# Reshaping a nanobody against a Xanthomonas BRCT domain-containing protein

The target is a BRCT domain-containing protein from Xanthomonas.

Target sequence: MELVYANAVPRKDRLIQVCFTGFSAADKEVLIALASESQLEVVTSVTKSLAFLCAGDNAGPAKISKARLQGVAVLTREQFEHLLSTGEVAA

Starting nanobody, numbered sequentially along the chain: QVQLQESGGGLVQAGSSLRLACAATGSIGFIARMGWYRQAPGKQRGMVAIIGLLGTGRYADSVKGRFTISRDNAKNTVYLQMNSLKPEDTATYYCHAISYGRGGGSLESYDYWGQGTQVTVSS

Backbone model:
Amino acid sequence: MELVYANAVPRKDRLIQVCFTGFSAADKEVLIALASESQLEVVTSVTKSLAFLCAGDNAGPAKISKARLQGVAVLTREQFEHLLSTGEVAA
Amino acid sequence: QVQLQESGGGLVQAGSSLRLACAATGSIGFIARMGWYRQAPGKQRGMVAIIGLLGTGRYADSVKGRFTISRDNAKNTVYLQMNSLKPEDTATYYCHAISYGRGGGSLESYDYWGQGTQVTVSS
């Protein structure tokens, strides 16, 4: 058991933010539904509070670059679905 | 902060069934995984079964086909149905949960453990 708390006081009532980029409208709708079922907040930009960016095949370099500069993890759809299914973030 | 409370352990005969439950309370947040681990005296704590938010369970080989993990996300409760119990299943069973929060460049995890519930299977 390596971590119990990340910070001195974990933030209450704040949902984990995810942004989806580079997906078709149909695929994005599915991913948003999965995120909502998993109690994730979907945002449309790389915000200061964004936990991770889920990037599809058509993701533009601007959002990916901004995410990386801000230290935001970038996941593929497969990695996102793996996280929801198993609770693990694959490398 | 999350608290985990196990229930359902006990002393049973080989071949019997038990159902464990573990309820998560407190600052629930994003609990990505819940699961059950067990530890017999003199052994390391080992995974028994884990389950993500979408309900797909994963099992240790020694319990596959006999144990079933399930999760009620509305209640933040995980269950372990243990059928065809064997003396080798005797252990303290611990509930485990992983939550994720925002971190610099990666998701940060928080691990939570229950106090454990004893399962004893006699021959």

All structures and binding effects described here come from computation, not experiment.

## CDR3 and the surface around target A51

The first mutant carries L107→V in CDR3, where the leucine rests against target A51 and F52. Predicted affinity rises, and this mutant becomes the template for further mutations. The pose shifts: valine keeps both contacts, adds target A73 and forms a backbone hydrogen bond with target G71. Binder Y100 now reaches target F52, while binder R102 lets go of the target's K48 backbone. The shorter side chain probably lets the loop settle closer.

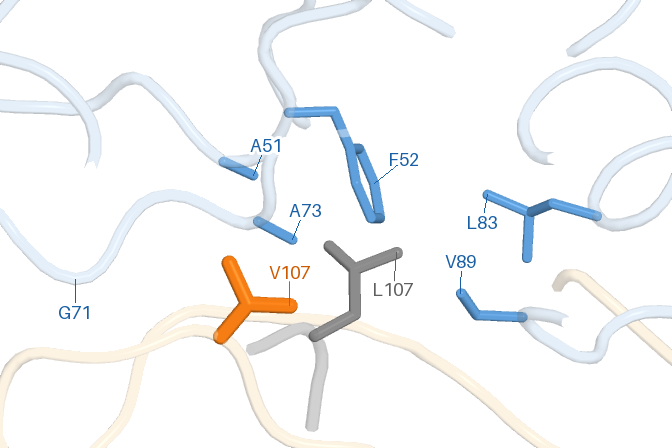
L107→V beside target A51, F52, G71 and A73, with the old side chain gray, the new one orange and target residues blue. Here and below, any dashes link polar atoms that lie close in one sampled model; the text counts only contacts that most of the models share.

In the template, binder R102 hydrogen-bonds to the backbone of target L50 and Q70. With R102→K, the design scores below the template, so arginine stays. Lysine bonds to the target's K48 backbone instead. The charge is unchanged, which suggests that arginine's broad, branched tip matters for bridging two stretches of backbone.

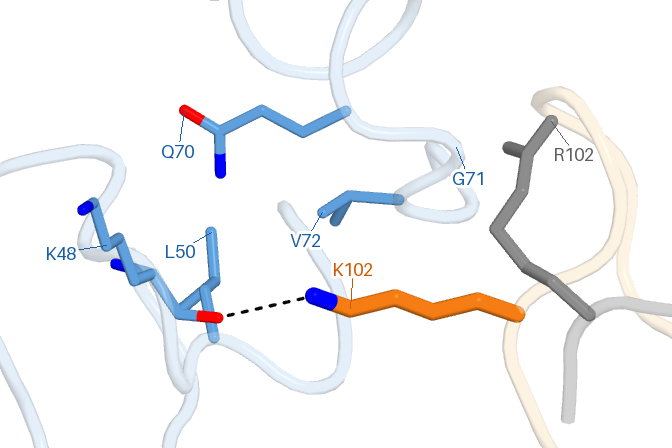
R102→K near target K48, L50 and Q70, with the old binder laid onto the new pose.

## CDR2, its neighboring loops and the helix at target L84

The next mutant combines L54→A in CDR2 with G101→V and S106→V in CDR3. L54 meets target L84 through both packing and a backbone hydrogen bond, S106 lies against target G71, and G101 has no lasting contact. Predicted affinity falls sharply, and no reliable binding mode emerges. Lost hydrophobic surface at 54 or branched side chains straining CDR3 could each be responsible.

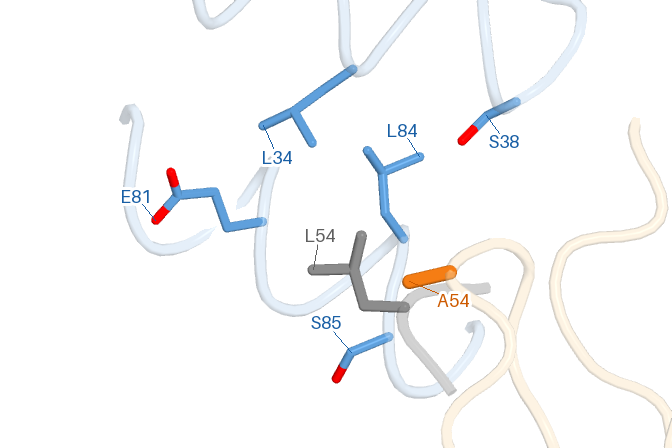
L54→A beside target L34, S38, L84 and S85.

G101→V appears again, now with G52→N and L53→H. Binder G52 grazes target L84, S85 and T86, while L53 leans on target S38 and bonds to the L84 backbone. This mutant scores far below the template and cannot be placed with confidence. Larger polar groups may crowd the helix, though the valine shared with the previous mutant is also a suspect.

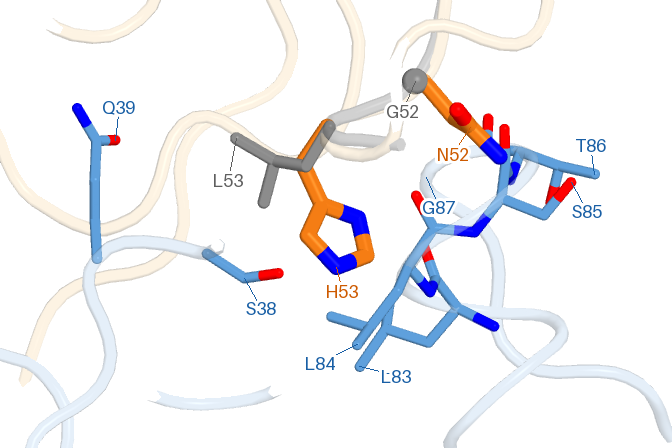
G52→N and L53→H near target S38, L84, S85 and T86, with the mutant laid onto the template's pose.

G26→A, T56→I and Y100→L change all three loops. G26 makes no consistent contact and T56 only brushes target S85, whereas Y100 sits against target F52 and L83 and hydrogen-bonds to the G87 backbone. The combination is expected to hurt badly and yields no dependable pose. Losing tyrosine's ring and hydroxyl is the likeliest cause, although it is not tested alone here.

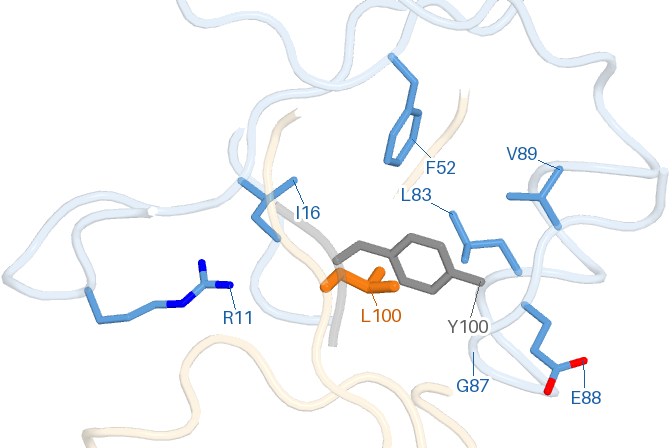
Y100→L among target F52, L83, G87 and V89.

L53→N, R102→I and V107→I together alter the binder's contacts with target S38 and L84, with L50 and Q70, and with the patch around A51, respectively. Predicted affinity falls, and the template is kept. The nanobody docks differently: N53 meets target A73 and the V74 backbone, I102 lies on target T86 and G87, and I107 moves to target I16, L40, L83 and L84. Isoleucine cannot make arginine's side-chain hydrogen bonds, which may help explain the rearrangement.

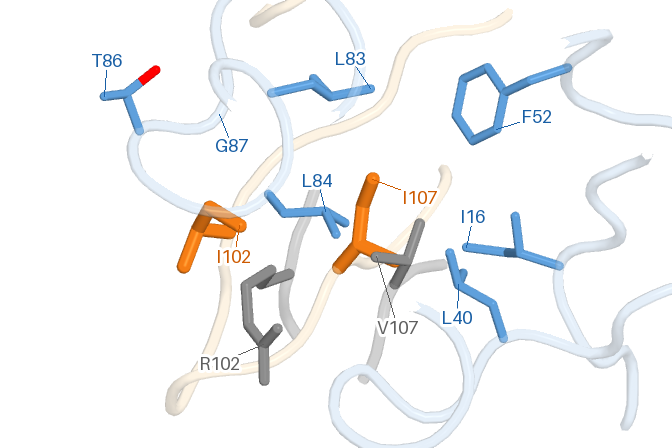
V107→I and R102→I near target I16, L40, L84, T86 and G87, with the old binder laid onto the new pose.

G52→R, L53→F and L54→W enlarge three consecutive CDR2 residues. The originals run along target L84, with both leucines bonded to its backbone. The result scores far below the template, with no trustworthy model of the complex. So much bulk plausibly holds the loop too far from the helix for those short-range bonds.

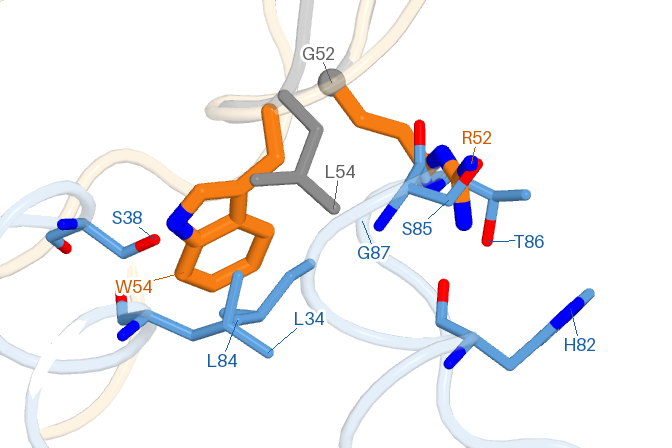
L54→W and G52→R near target L34, L84, S85 and T86, with the mutant laid onto the template's pose.

Another mutant joins G29→R, at a CDR1 position without regular contact, to L53→A and R102→S. These two trim the side chains that reach target S38 and the L50 and Q70 backbone. The set is expected to hurt and is not carried forward. In a shifted pose, A53 keeps only its backbone bond to target L84, R29 skims target I16 and S49, and S102 skims target G71 to A73. Binder Y100 also loses target F52, and V107 loses its bond to target G71, so CDR3 seems less well anchored.

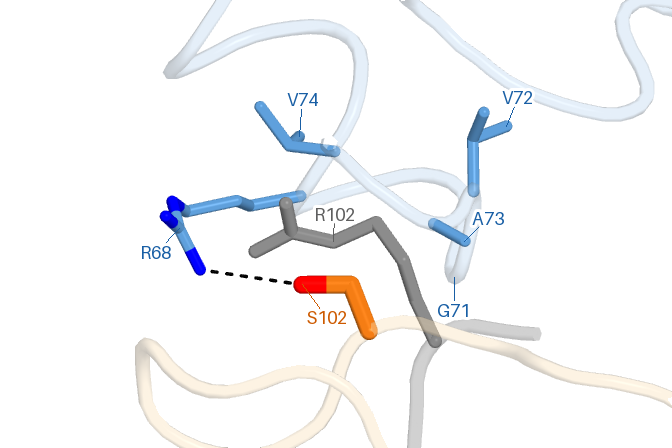
R102→S near target G71, V72 and A73, with the old binder laid onto the new pose.

G52→S and L53→I come next, with G105→E in CDR3. Binder G52 is only lightly in touch with the helix at target L84 to T86, L53 contacts target S38 and L84, and G105 grazes target Q70 and G71. Predicted affinity rises substantially, making this the new template. S52 hydrogen-bonds to the backbone of target L84 and S85 and nestles against S85 and T86, while I53 presses on target S38 and L84. Binder L54 trades its backbone bond for contact with target L34 and E37, and V107 loses target F52.

E105 remains peripheral, so the gain probably comes from CDR2, though no mutation is isolated. Serine suits such a site because it offers a hydroxyl to the exposed backbone at a helix end while taking little room.

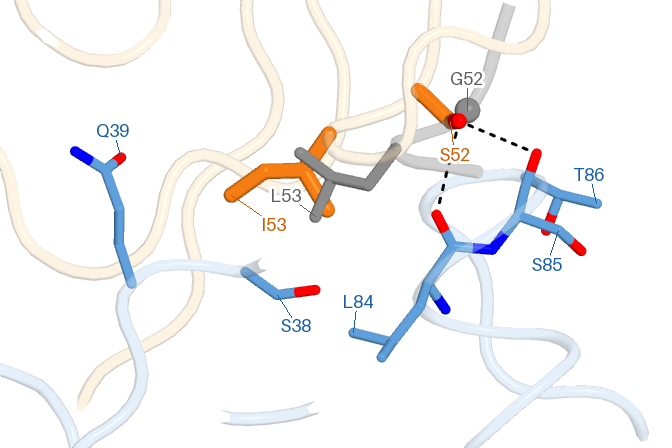
G52→S and L53→I beside target S38, L84, S85 and T86.

S52→K is then combined with two reversions, I53→L and V107→L. The serine holds the helix backbone, I53 touches target S38 and L84, and V107 contacts target A51, A73 and G71. This mutant scores far below the template and finds no convincing pose. Both leucines are compatible with docking in the starting design, which points toward an overlong lysine, although undoing V107 may add to the loss.

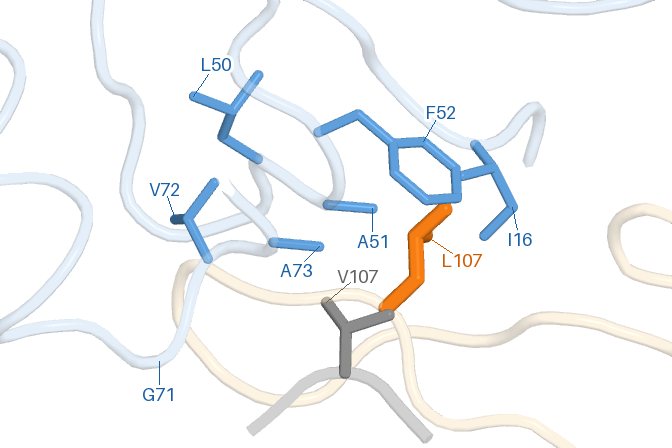
V107→L near target A51, F52, G71 and A73, with the mutant laid onto the template's pose.

## The flanks at target S38, Q70 and E88

I53→S, G101→S and S109→K are introduced together. I53 makes nonpolar contact with target S38 and L84, G101 brushes target I16, and S109 has no steady partner. The mutant scores above the template and replaces it. S53 hydrogen-bonds to target S38 and the L84 backbone, K109 forms a salt bridge with target E88, and S101 still only brushes I16.

Elsewhere, binder F30 gains target S38, framework N73 gains target Q39, and V107 regains target F52. Binder R33 and S52 lose packing against target E88 and T86, respectively. The new polar pairings are a plausible source of the gain, but their shares cannot be separated.

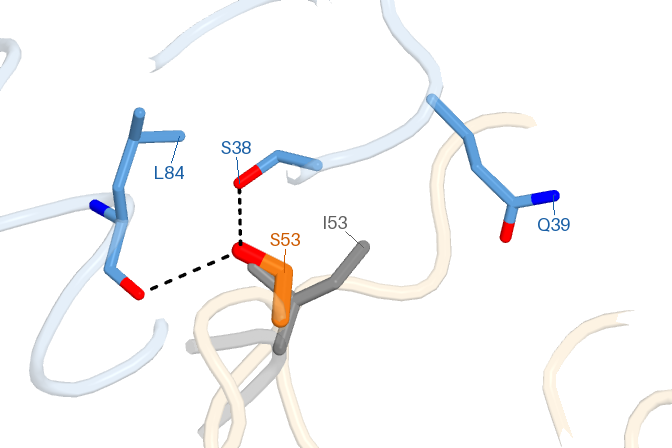
I53→S beside target S38, Q39 and L84.

E105→Y swaps an acid for an aromatic ring at a position that just skirts target Q70 and G71. Predicted affinity is essentially unchanged, and E105 stays. Tyrosine makes the same glancing contacts, while binder S106 loses its packing with target G71. The side chain at 105 probably points mostly into solvent.

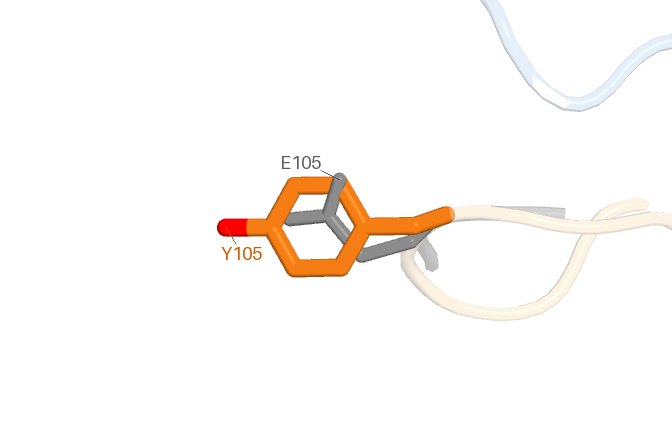
E105→Y, with no target residue close enough to be drawn.

## The regions around target L83 and L84, and the rim

Y100→K acts alone on the ring that lies against target F52, L83 and V89 and bonds to the G87 backbone. It is expected to hurt severely, and no credible complex is predicted. Lysine would put a charge into a hydrophobic patch without filling it as a ring does. This single mutation also strengthens the case against the earlier leucine.

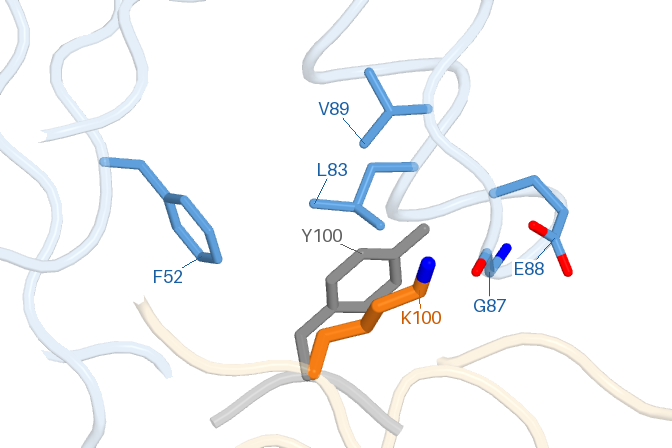
Y100→K among target F52, L83, G87, E88 and V89.

S52→R, S101→T and K109→L replace the serine bonded to target L84 and S85, a light contact with target I16, and the salt bridge to target E88. Predicted affinity falls steeply, leaving the pose unresolved. Every mutant with a residue larger than serine at 52 fares this way, consistent with a tight space. The lost salt bridge and the branching at 101 could contribute too.

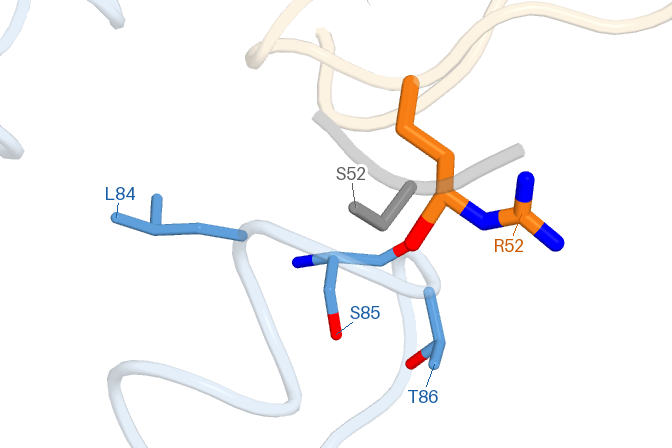
S52→R beside target L84, S85 and T86.

L54→V shortens a side chain that touches target L34, E37 and L84. The mutant scores about level with the template, which keeps its leucine. Valine retains E37 and L84 but no longer reaches L34, suggesting that this last contact adds little.

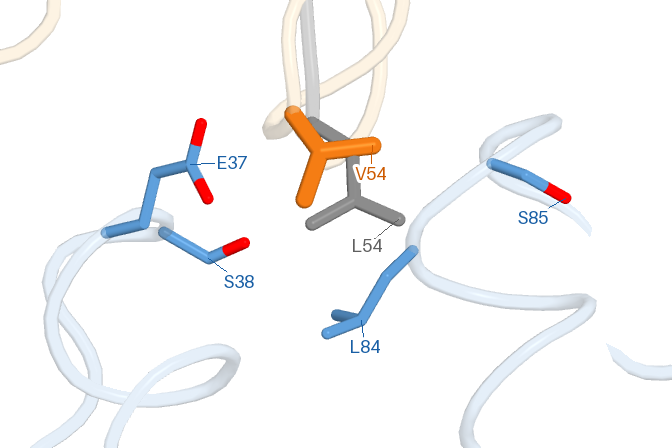
L54→V near target E37, S38 and L84, with the old binder laid onto the new pose.

E105→M puts a flexible nonpolar chain in place of the glutamate that skims target Q70 and G71. It is expected neither to help nor to hurt, and is not adopted. Methionine stays just as peripheral, so neither charge nor hydrophobicity seems to matter much here.

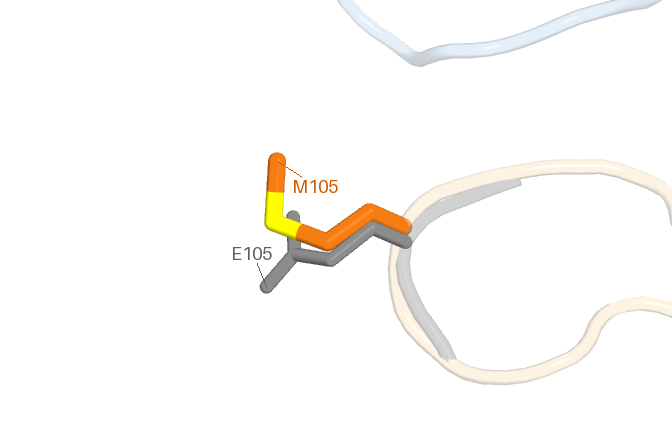
E105→M, with no target residue near enough to be shown.

## The whole interface

The best design is the template produced by I53→S, G101→S and S109→K. Relative to the start it carries G52→S, L53→S, G101→S, G105→E, L107→V and S109→K. Its predicted affinity is far higher, and its interface is modelled with confidence.

Final sequence: QVQLQESGGGLVQAGSSLRLACAATGSIGFIARMGWYRQAPGKQRGMVAIISSLGTGRYADSVKGRFTISRDNAKNTVYLQMNSLKPEDTATYYCHAISYSRGGESVEKYDYWGQGTQVTVSS

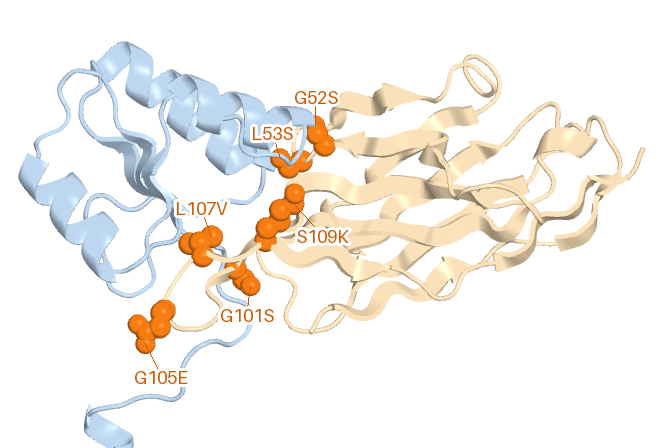
The final complex, with the target pale blue, the binder pale orange and side chains that differ from the start as orange spheres.

On the target's hydrophobic face, the predictions favor tyrosine at binder position 100, covering F52, L83 and V89 while bonding to the G87 backbone. They prefer compact valine to leucine at 107, against target A51, F52 and A73. Binder F30 spreads over target I16, L40, F52, L83 and L84, though it is never varied.

At the helix end around target L84 and S85, they favor small hydrogen-bonding residues at binder 52 and 53, with leucine or valine at 54. Arginine is preferred at 102 to reach the target's L50 and Q70 backbone, and binder R33 and K109 supply positive charge for target E88. Position 105 accepts glutamate, tyrosine or methionine about equally.

The predictions argue against replacing Y100 or R102. They also discourage residues larger than serine at 52, bulky rings in CDR2, and valine or threonine at 101, although these appear only alongside other mutations and are less certain lessons.